User: The target is a bacterial DUF5678 domain-containing protein, possibly just one domain of it. What site does this 82-residue minibinder face?

Target: MVFRRGQKVEIFQRSQDESWEAYMDRFIGLHGIITDPDTAINDPDALVEVSLEGKGTHRLPQDCLRPIDG

Starting binder: SKELEKEIKEMLLKNHVGELKDDIEEAKKYGVSEEEINKILDAVADHFAKQLAKKPKKKYIKLFVDMAADHLQDAKEEAKAQ

Co-folded model of the target and the binder:
């Protein structure tokens, strides 16, 4: 999946990637905005930088993210 | 090995805690003790030293910084509430 800077996203699920940590579980359901989409397409280790509402900026695995409209 | 994990932990605490300078200063500003700050940094460094000993990926260094910042922010908010 390709993300763009400024794109609105939801953390909709726990990631299958080994970089998912237990403290991130509280992010599920939050909305955020992509601040660094990481242009390394198809890199399984790539993390995407997201500014989460009320929680600041975090680098997250891609498969926990989905775009949202508006 | 535990010796490798210890070396990596020392590297994280020596070389990458500077990236947390603002987070540490902010926590101190709101009354979080240096002892608590050091316990947070030590615990997070220990966790990622184990990950780095298994797989030496740069992303685990980035996640050390992110998780430490998150936990320092939590400590700051707890101190503000008291």
């Amino acid at each position: 999946m390709v993300f763009r800077r400024g794109q609105k996203v939801e953390i909709f699920q726990r990631s299958q990637d080994e970089s998912w940590e237990a403290y991130m579980d509280r992010f599920i359901g939050l909305h955020g905005i992509i601040t660094d989409p990481d242009t390394a397409i198809n890199d399984p280790d790539a993390l995407v930088e997201v500014s989460l509402e009320g929680k600041g900026t975090h680098r997250l695995p891609q498969d926990c993210l989905r775009p949202i409209d508006g | 090995s535990k010796e490798l994990e210890k070396e990596i932990k020392e590297m994280l605490l020596k070389n990458h805690v500077g990236e947390l300078k603002d987070d540490i200063e902010e926590a101190k500003k709101y009354g979080v003790s240096e002892e608590e700050i050091n316990k947070i940094l030590d615990a997070v460094a220990d966790h990622f030293a184990k990950q780095l000993a298994k797989k030496p990926k740069k992303k685990y260094i980035k996640l050390f910084v992110d998780m430490a910042a998150d936990h320092l922010q939590d400590a700051k908010e707890e101190a503000k509430a008291q």

Model: The target's site combines acidic loops, carrying D17, E18, S19, E21, D45 and L47, with a helical stretch around Y23, R26 and F27 and strand residues H58 and R59. The binder meets it with helices 2 and 3 and the loop between them. Every structure and binding outcome here comes from computation rather than measurement.

User: Binder K62, in helix 3, rests against target R59 and makes a backbone hydrogen bond to it. Would swapping the start for the K62->W variant improve our hit?

Model: Yes, a predicted improvement, and it becomes the working design. Tryptophan keeps both contacts. It may help by removing a positive charge beside the arginine.

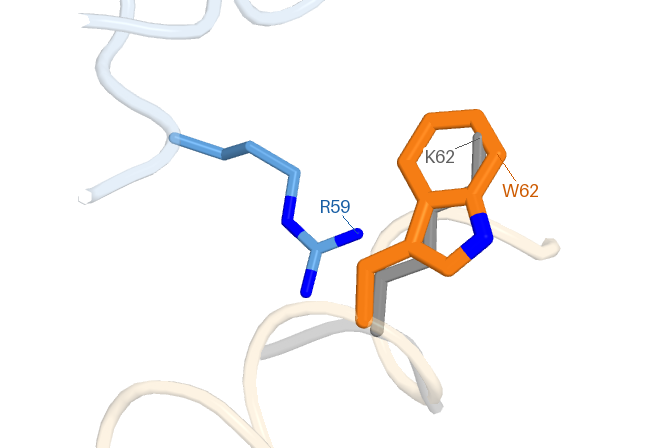
K62->W beside target R59, with the old side chain gray, the new one orange and target residues blue. Here and below, any dashes link polar atoms that lie close in one sampled model; some don't hold up in repeat predictions, and the text doesn't count them.

User: Binder F48, in helix 2, touches target E21, while D66, in helix 3, salt-bridges target R59 and hydrogen-bonds to its backbone. Does F48->L/D66->Q tighten or loosen the modelled complex?

Model: It loosens it greatly, leaving no reliable pose, so the working design stays. Losing the charge pair is a plausible cause, though either edit could contribute.

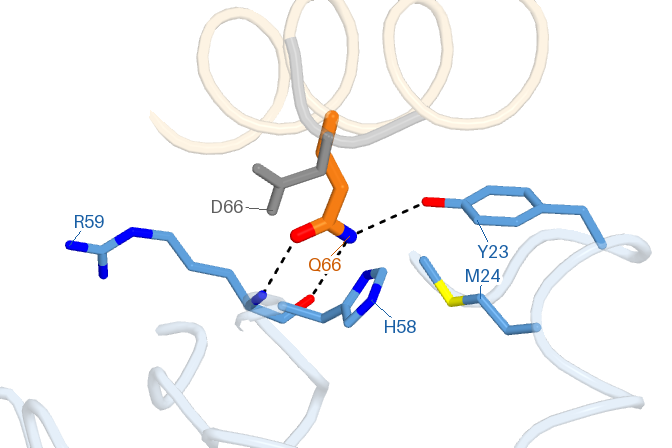
D66->Q with target Y23, M24, H58 and R59.

User: In helix 3, binder K59 pairs with target D17 and touches S19 and L47. Binder D70 touches target Y23 and pairs with R26. Would K59->Y/D70->F count as affinity-maturing?

Model: Yes, predicted affinity matures, and both edits carry forward. Y59 lies against target S19, D45 and L47, and F70 against Y23, R26, F27 and H58. Broader aromatic packing may outweigh the lost salt bridges, but neither edit is tested alone.

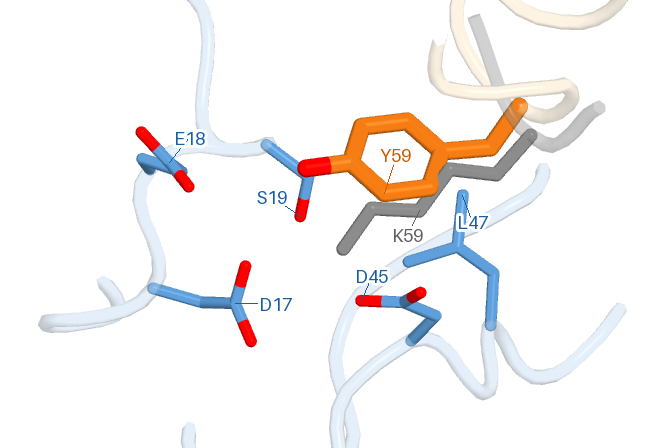
K59->Y with target D17, E18, S19, D45 and L47.

User: Binder Q51, in helix 2, only grazes target E21, and W62 leans on target R59. Does Q51->K/W62->L hurt or help binding?

Model: It helps in the prediction, giving a new working design. K51 forms a salt bridge with target E21, while L62 still meets R59. The added charge pair is a possible reason, and binder position 62 evidently manages without a ring.

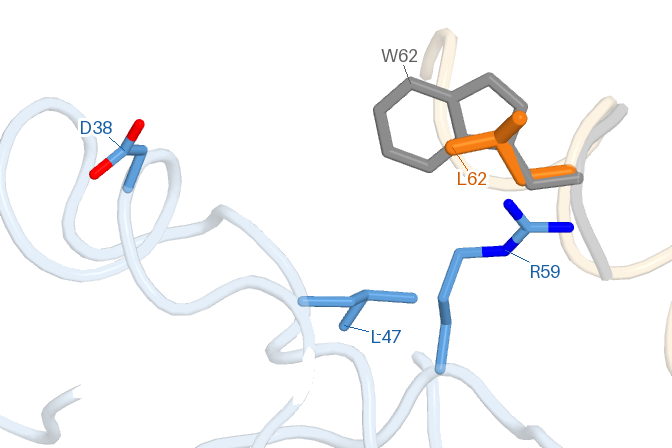
W62->L with target D38, L47 and R59.

User: Binder H47, in helix 2, hydrogen-bonds to target E21, and D66 holds target R59. Evaluate H47->N/D66->W: better binder, worse or equivalent?

Model: A far worse predicted binder, so neither edit is kept. No dependable placement emerges. Tryptophan cannot replace the aspartate's salt bridge and may crowd the target strand, while asparagine may fall short of E21.

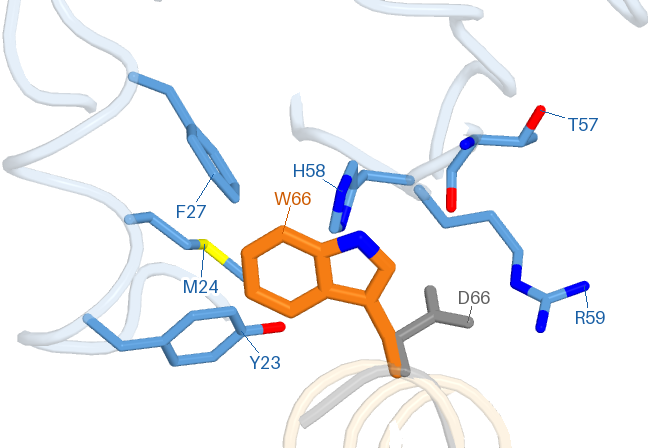
D66->W, laid onto the earlier design's pose, with target Y23, F27, H58 and R59.

User: Binder Y59 touches target S19 and L47, and L62 touches target R59. Would switching to Y59->K/L62->K improve our hit?

Model: No, it is predicted to be a lateral change, and the working design stands. Binder K59 keeps that packing and adds salt bridges to target D17 and D45, while K62 adds a backbone hydrogen bond to target R59. These gains may be offset by returning a positive charge beside that arginine.

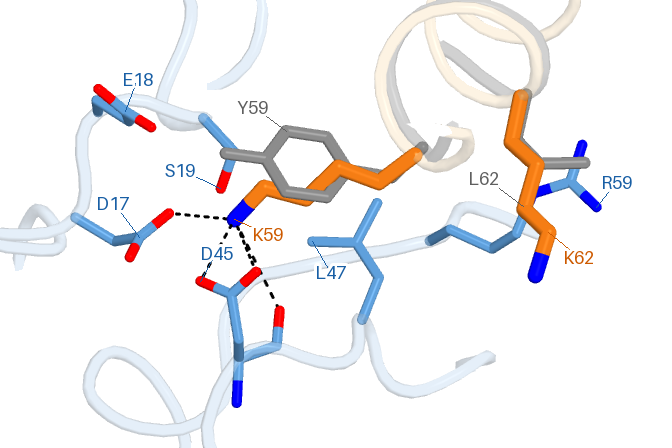
Y59->K/L62->K with target D17, S19, D45, L47 and R59.

User: Binder H47 bonds to target E21, and M67, in helix 3, sits against target Y23. Does H47->S/M67->V tighten or loosen the modelled complex?

Model: It loosens it sharply, and the variant is dropped. Its position on the target becomes uncertain. Both replacements are shorter and may fail to reach their partners, and valine also suits a helix less well.

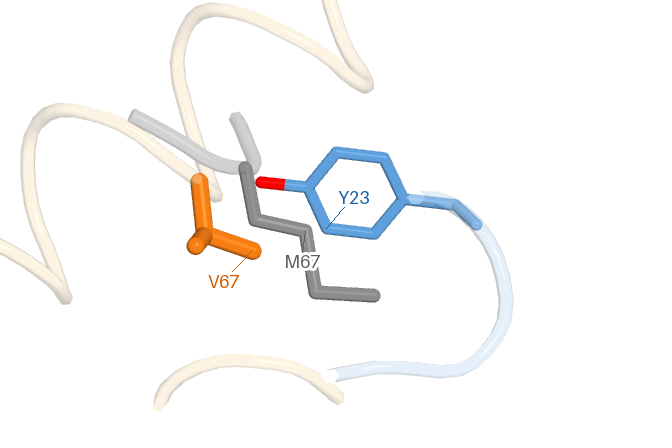
M67->V with target Y23.

User: Binder D66 pairs with target R59, and F70 contacts target Y23, R26, F27 and H58. Would D66->W/F70->V mature affinity?

Model: No, predicted affinity erodes severely, and the working design is unchanged. Without a trustworthy pose the reason is an inference: the variant gives up both a charge pair and a broad aromatic surface.

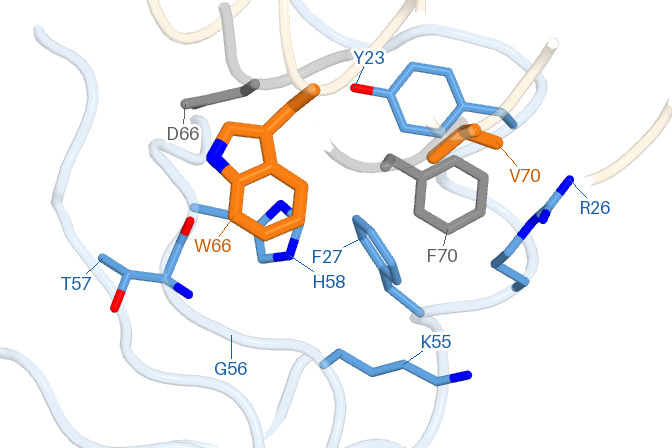
D66->W/F70->V with target Y23, R26, F27 and H58.

User: Binder H47 and F48 contact target E21, Y59 touches target S19 and L47, and D74, in helix 3, pairs with target R26. Does H47->R/F48->M/Y59->K/D74->E hurt or help?

Model: It helps predicted binding, and all four edits enter the working design. Binder R47 salt-bridges target E21, with M48 packed against the same residue. Binder K59 pairs with target D17 and D45 and bonds to the D45 backbone, while E74 retains the bridge to R26. More positive charge facing the acidic loops probably contributes, though no single edit can be credited.

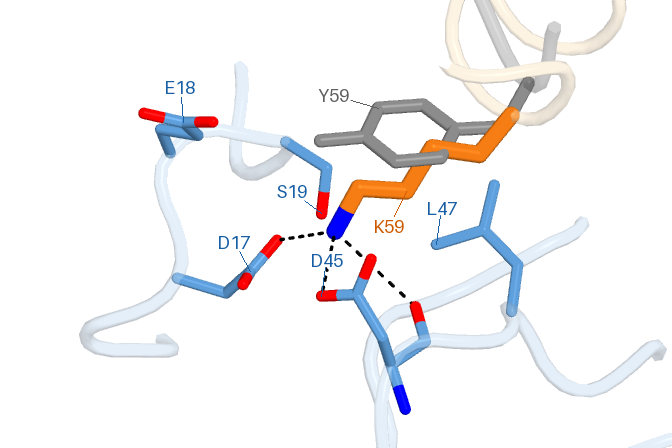
Y59->K with target D17, E18, S19, D45 and L47.

User: Binder R47 pairs with target E21, loop residue K57 with D45, and K59 with D17 and D45. Binder L63, in helix 3, touches target S19 and L47. Is R47->P/K57->I/K59->R/L63->M better, worse or equivalent?

Model: Far worse in the prediction, with no settled pose, so it is set aside. Proline may disrupt helix 2, and both it and isoleucine remove charges that face target acids.

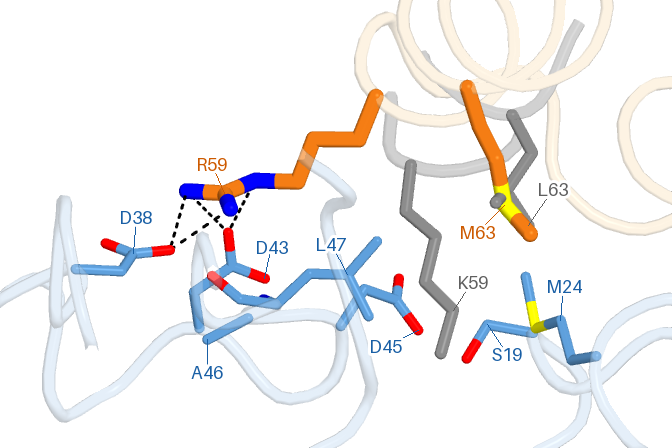
K59->R/L63->M with target S19, M24, D45 and L47.

User: Binder R47 bridges to target E21, and E74 to target R26. Would adopting R47->K/E74->P improve our hit?

Model: No, it is a large predicted setback and is not adopted. Binder K47 preserves the bridge to E21, but P74 has no lasting target contact. Proline probably costs both a charge pair and some stability in helix 3, although its effect is not isolated.

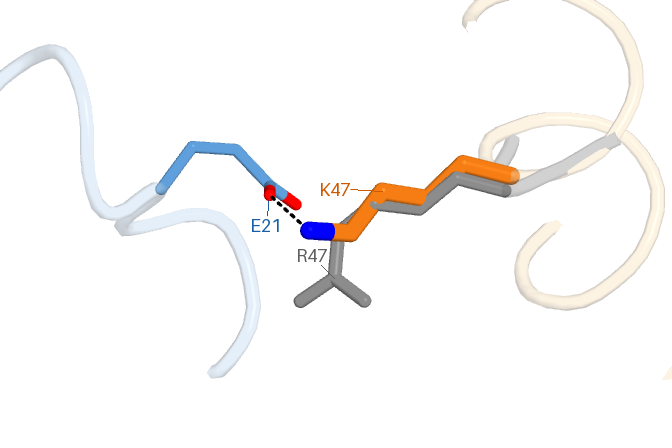
R47->K with target E21.

User: Binder K57 pairs with target D45, and D66 with target R59. Does K57->E/D66->E tighten or loosen the modelled complex?

Model: It loosens it considerably, so the working design holds. E66 keeps the aspartate's contacts, but E57 disengages, and binder K55 and K59 lose their bridges to target E18 and D45, respectively. An acid in the binder's loop may be repelled by this acidic region, though the longer side chain at 66 could also matter.

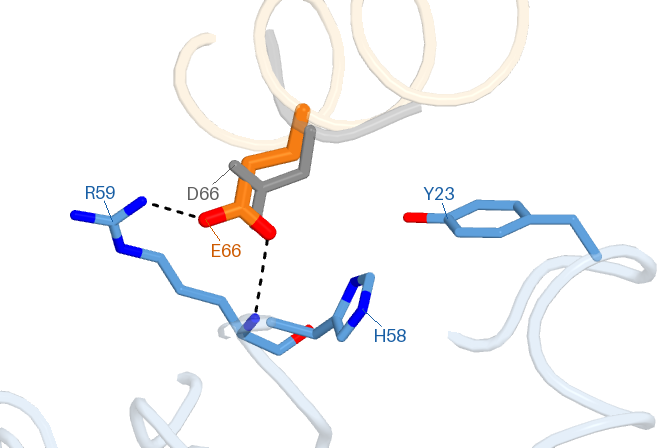
D66->E with target Y23, H58 and R59.

User: Binder E19, in helix 1, has no stable target contact. Binder R47 pairs with target E21, L62 touches target R59, and H71, in helix 3, brushes target Y23. Would E19->D/R47->H/L62->K/H71->F mature affinity?

Model: No, it erodes predicted affinity, and nothing carries forward. Binder D19 stays off the interface, H47 hydrogen-bonds to target E21, K62 touches target R59, and F71 packs against Y23. The added packing may not repay a lost salt bridge and a lysine beside the target's arginine.

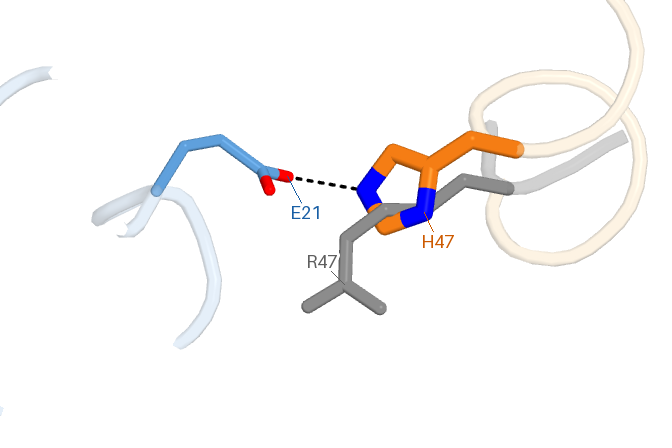
R47->H with target E21.

User: Binder D22, in helix 1, and D46, in helix 2, make no persistent target contact. Binder R47 pairs with target E21, and M67 touches E21 and Y23. Does D22->K/D46->E/R47->H/M67->E hurt or help?

Model: It hurts predicted binding, and the working design remains. K22 and E46 stay unengaged, and H47 offers a hydrogen bond in place of the salt bridge. Binder E67 still touches target Y23 but brings negative charge near E21. A poorer charge match around that glutamate is the likely cost.

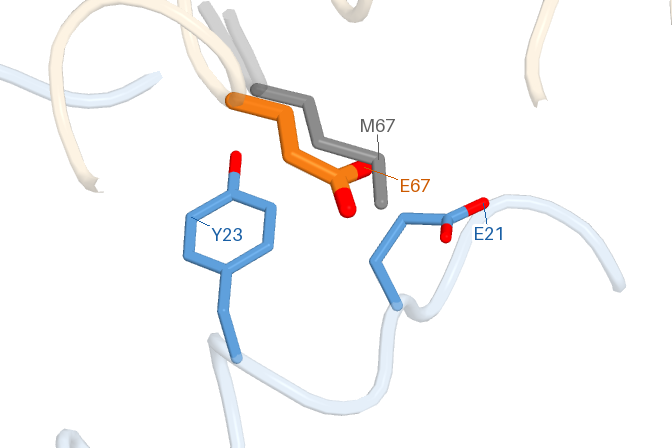
M67->E with target E21 and Y23.

User: Binder K57 and K59 both bridge to target D45, and K59 also reaches D17. Evaluate K57->H/K59->Y: better, worse or equivalent?

Model: A much worse predicted binder, so both lysines stay. H57 touches target D45 and Y59 touches target A46 and L47, but their salt bridges are gone, as is binder K55's to E18. Tyrosine is tolerated at 59 in earlier variants that retain K57, so removing both charges together may be the problem.

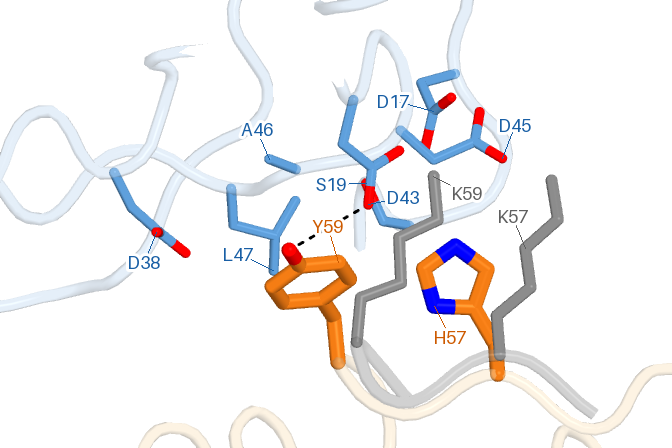
K57->H/K59->Y with target D17, S19, D45, A46 and L47.

User: Binder K51 bonds to target E18's backbone and pairs with E21. Binder L63 touches target S19 and L47, M67 touches E21 and Y23, and E74 pairs with R26. Would moving to K51->E/L63->D/M67->F/E74->D improve our hit?

Model: No, a major predicted setback, and the variant is discarded. The model cannot place it reliably. New acids at binder positions 51 and 63 would face an already acidic surface, with the latter also replacing a nonpolar contact, which could explain the loss.

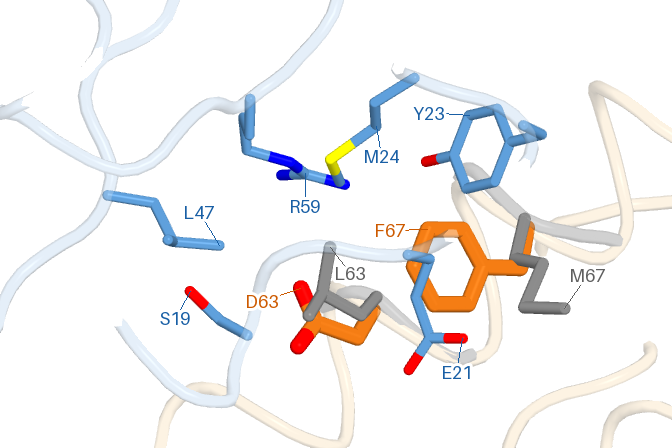
L63->D/M67->F, laid onto the earlier design's pose, with target S19, E21, Y23 and L47.

User: Binder L63 rests on target S19 and L47, while V65, also in helix 3, skims target R59. Does L63->Y/V65->Y tighten or loosen the modelled complex?

Model: It loosens it greatly, so neither tyrosine is kept. There is no convincing pose to read contacts from. The rings may be too bulky for the interface or for the binder's own fold.

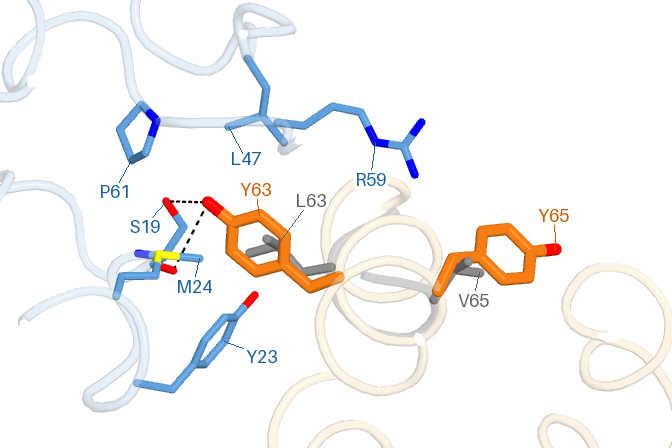
L63->Y/V65->Y with target S19, Y23, M24, L47 and R59.

User: Binder D66 holds target R59 by its side chain and backbone, and F70 lies against target Y23, R26 and F27. Would D66->Q/F70->Y be affinity-maturing?

Model: No, predicted affinity erodes, and the working design stays. Q66 keeps the backbone bond, touches target H58 and hydrogen-bonds to Y23, but loses the salt bridge. Y70 touches target Y23 and F27 and hydrogen-bonds to R26. The new hydrogen bonds may be a poor substitute for the charge pair.

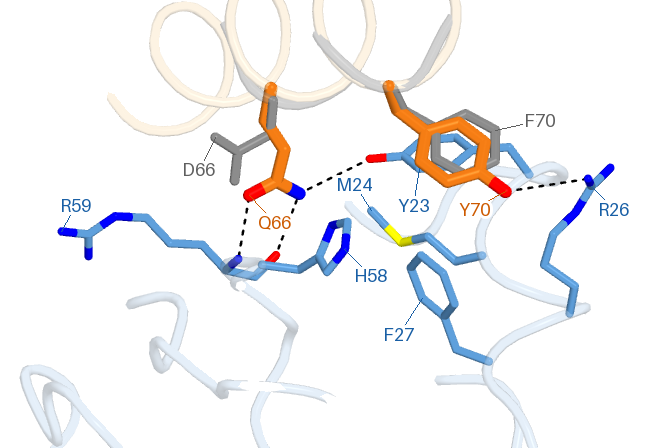
D66->Q/F70->Y with target Y23, R26, F27, H58 and R59.

User: Which design comes out best overall?

Model: The working design, carrying H47->R/F48->M/Q51->K/K62->L/D70->F/D74->E relative to the start. It is predicted to bind far better than the starting binder, with a confidently modelled interface.

Its sequence: SKELEKEIKEMLLKNHVGELKDDIEEAKKYGVSEEEINKILDAVADRMAKKLAKKPKKKYILLFVDMAAFHLQEAKEEAKAQ

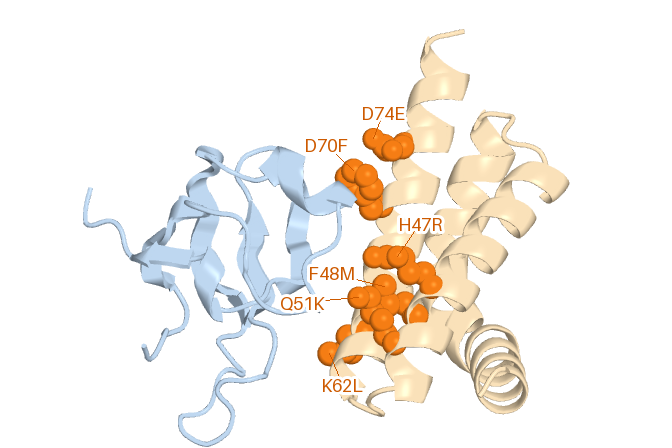
The whole final complex, with the target pale blue, the binder pale orange and side chains that differ from the start as orange spheres.

User: What does this target want from a binder?

Model: The predictions favor positive side chains facing the acidic loops: binder R47 and K51 at target E21, K55 at E18, K57 at D45, and K59 at D17 and D45. They favor acids facing the target's arginines, with binder D66 at R59 and E74 at R26.

Between these charges, they favor nonpolar packing: binder L63 on target S19 and L47, M67 on Y23, and the F70 ring across Y23, R26 and F27. Tryptophan or leucine suits binder position 62, beside target R59.

They disfavor acids near the acidic loops, removing both binder K57 and K59, and proline in the contacting helices. Every variant replacing binder D66 or L63 also fares worse. Those edits always come with others, so the blame is uncertain, but the predictions favor keeping aspartate at 66 and leucine at 63.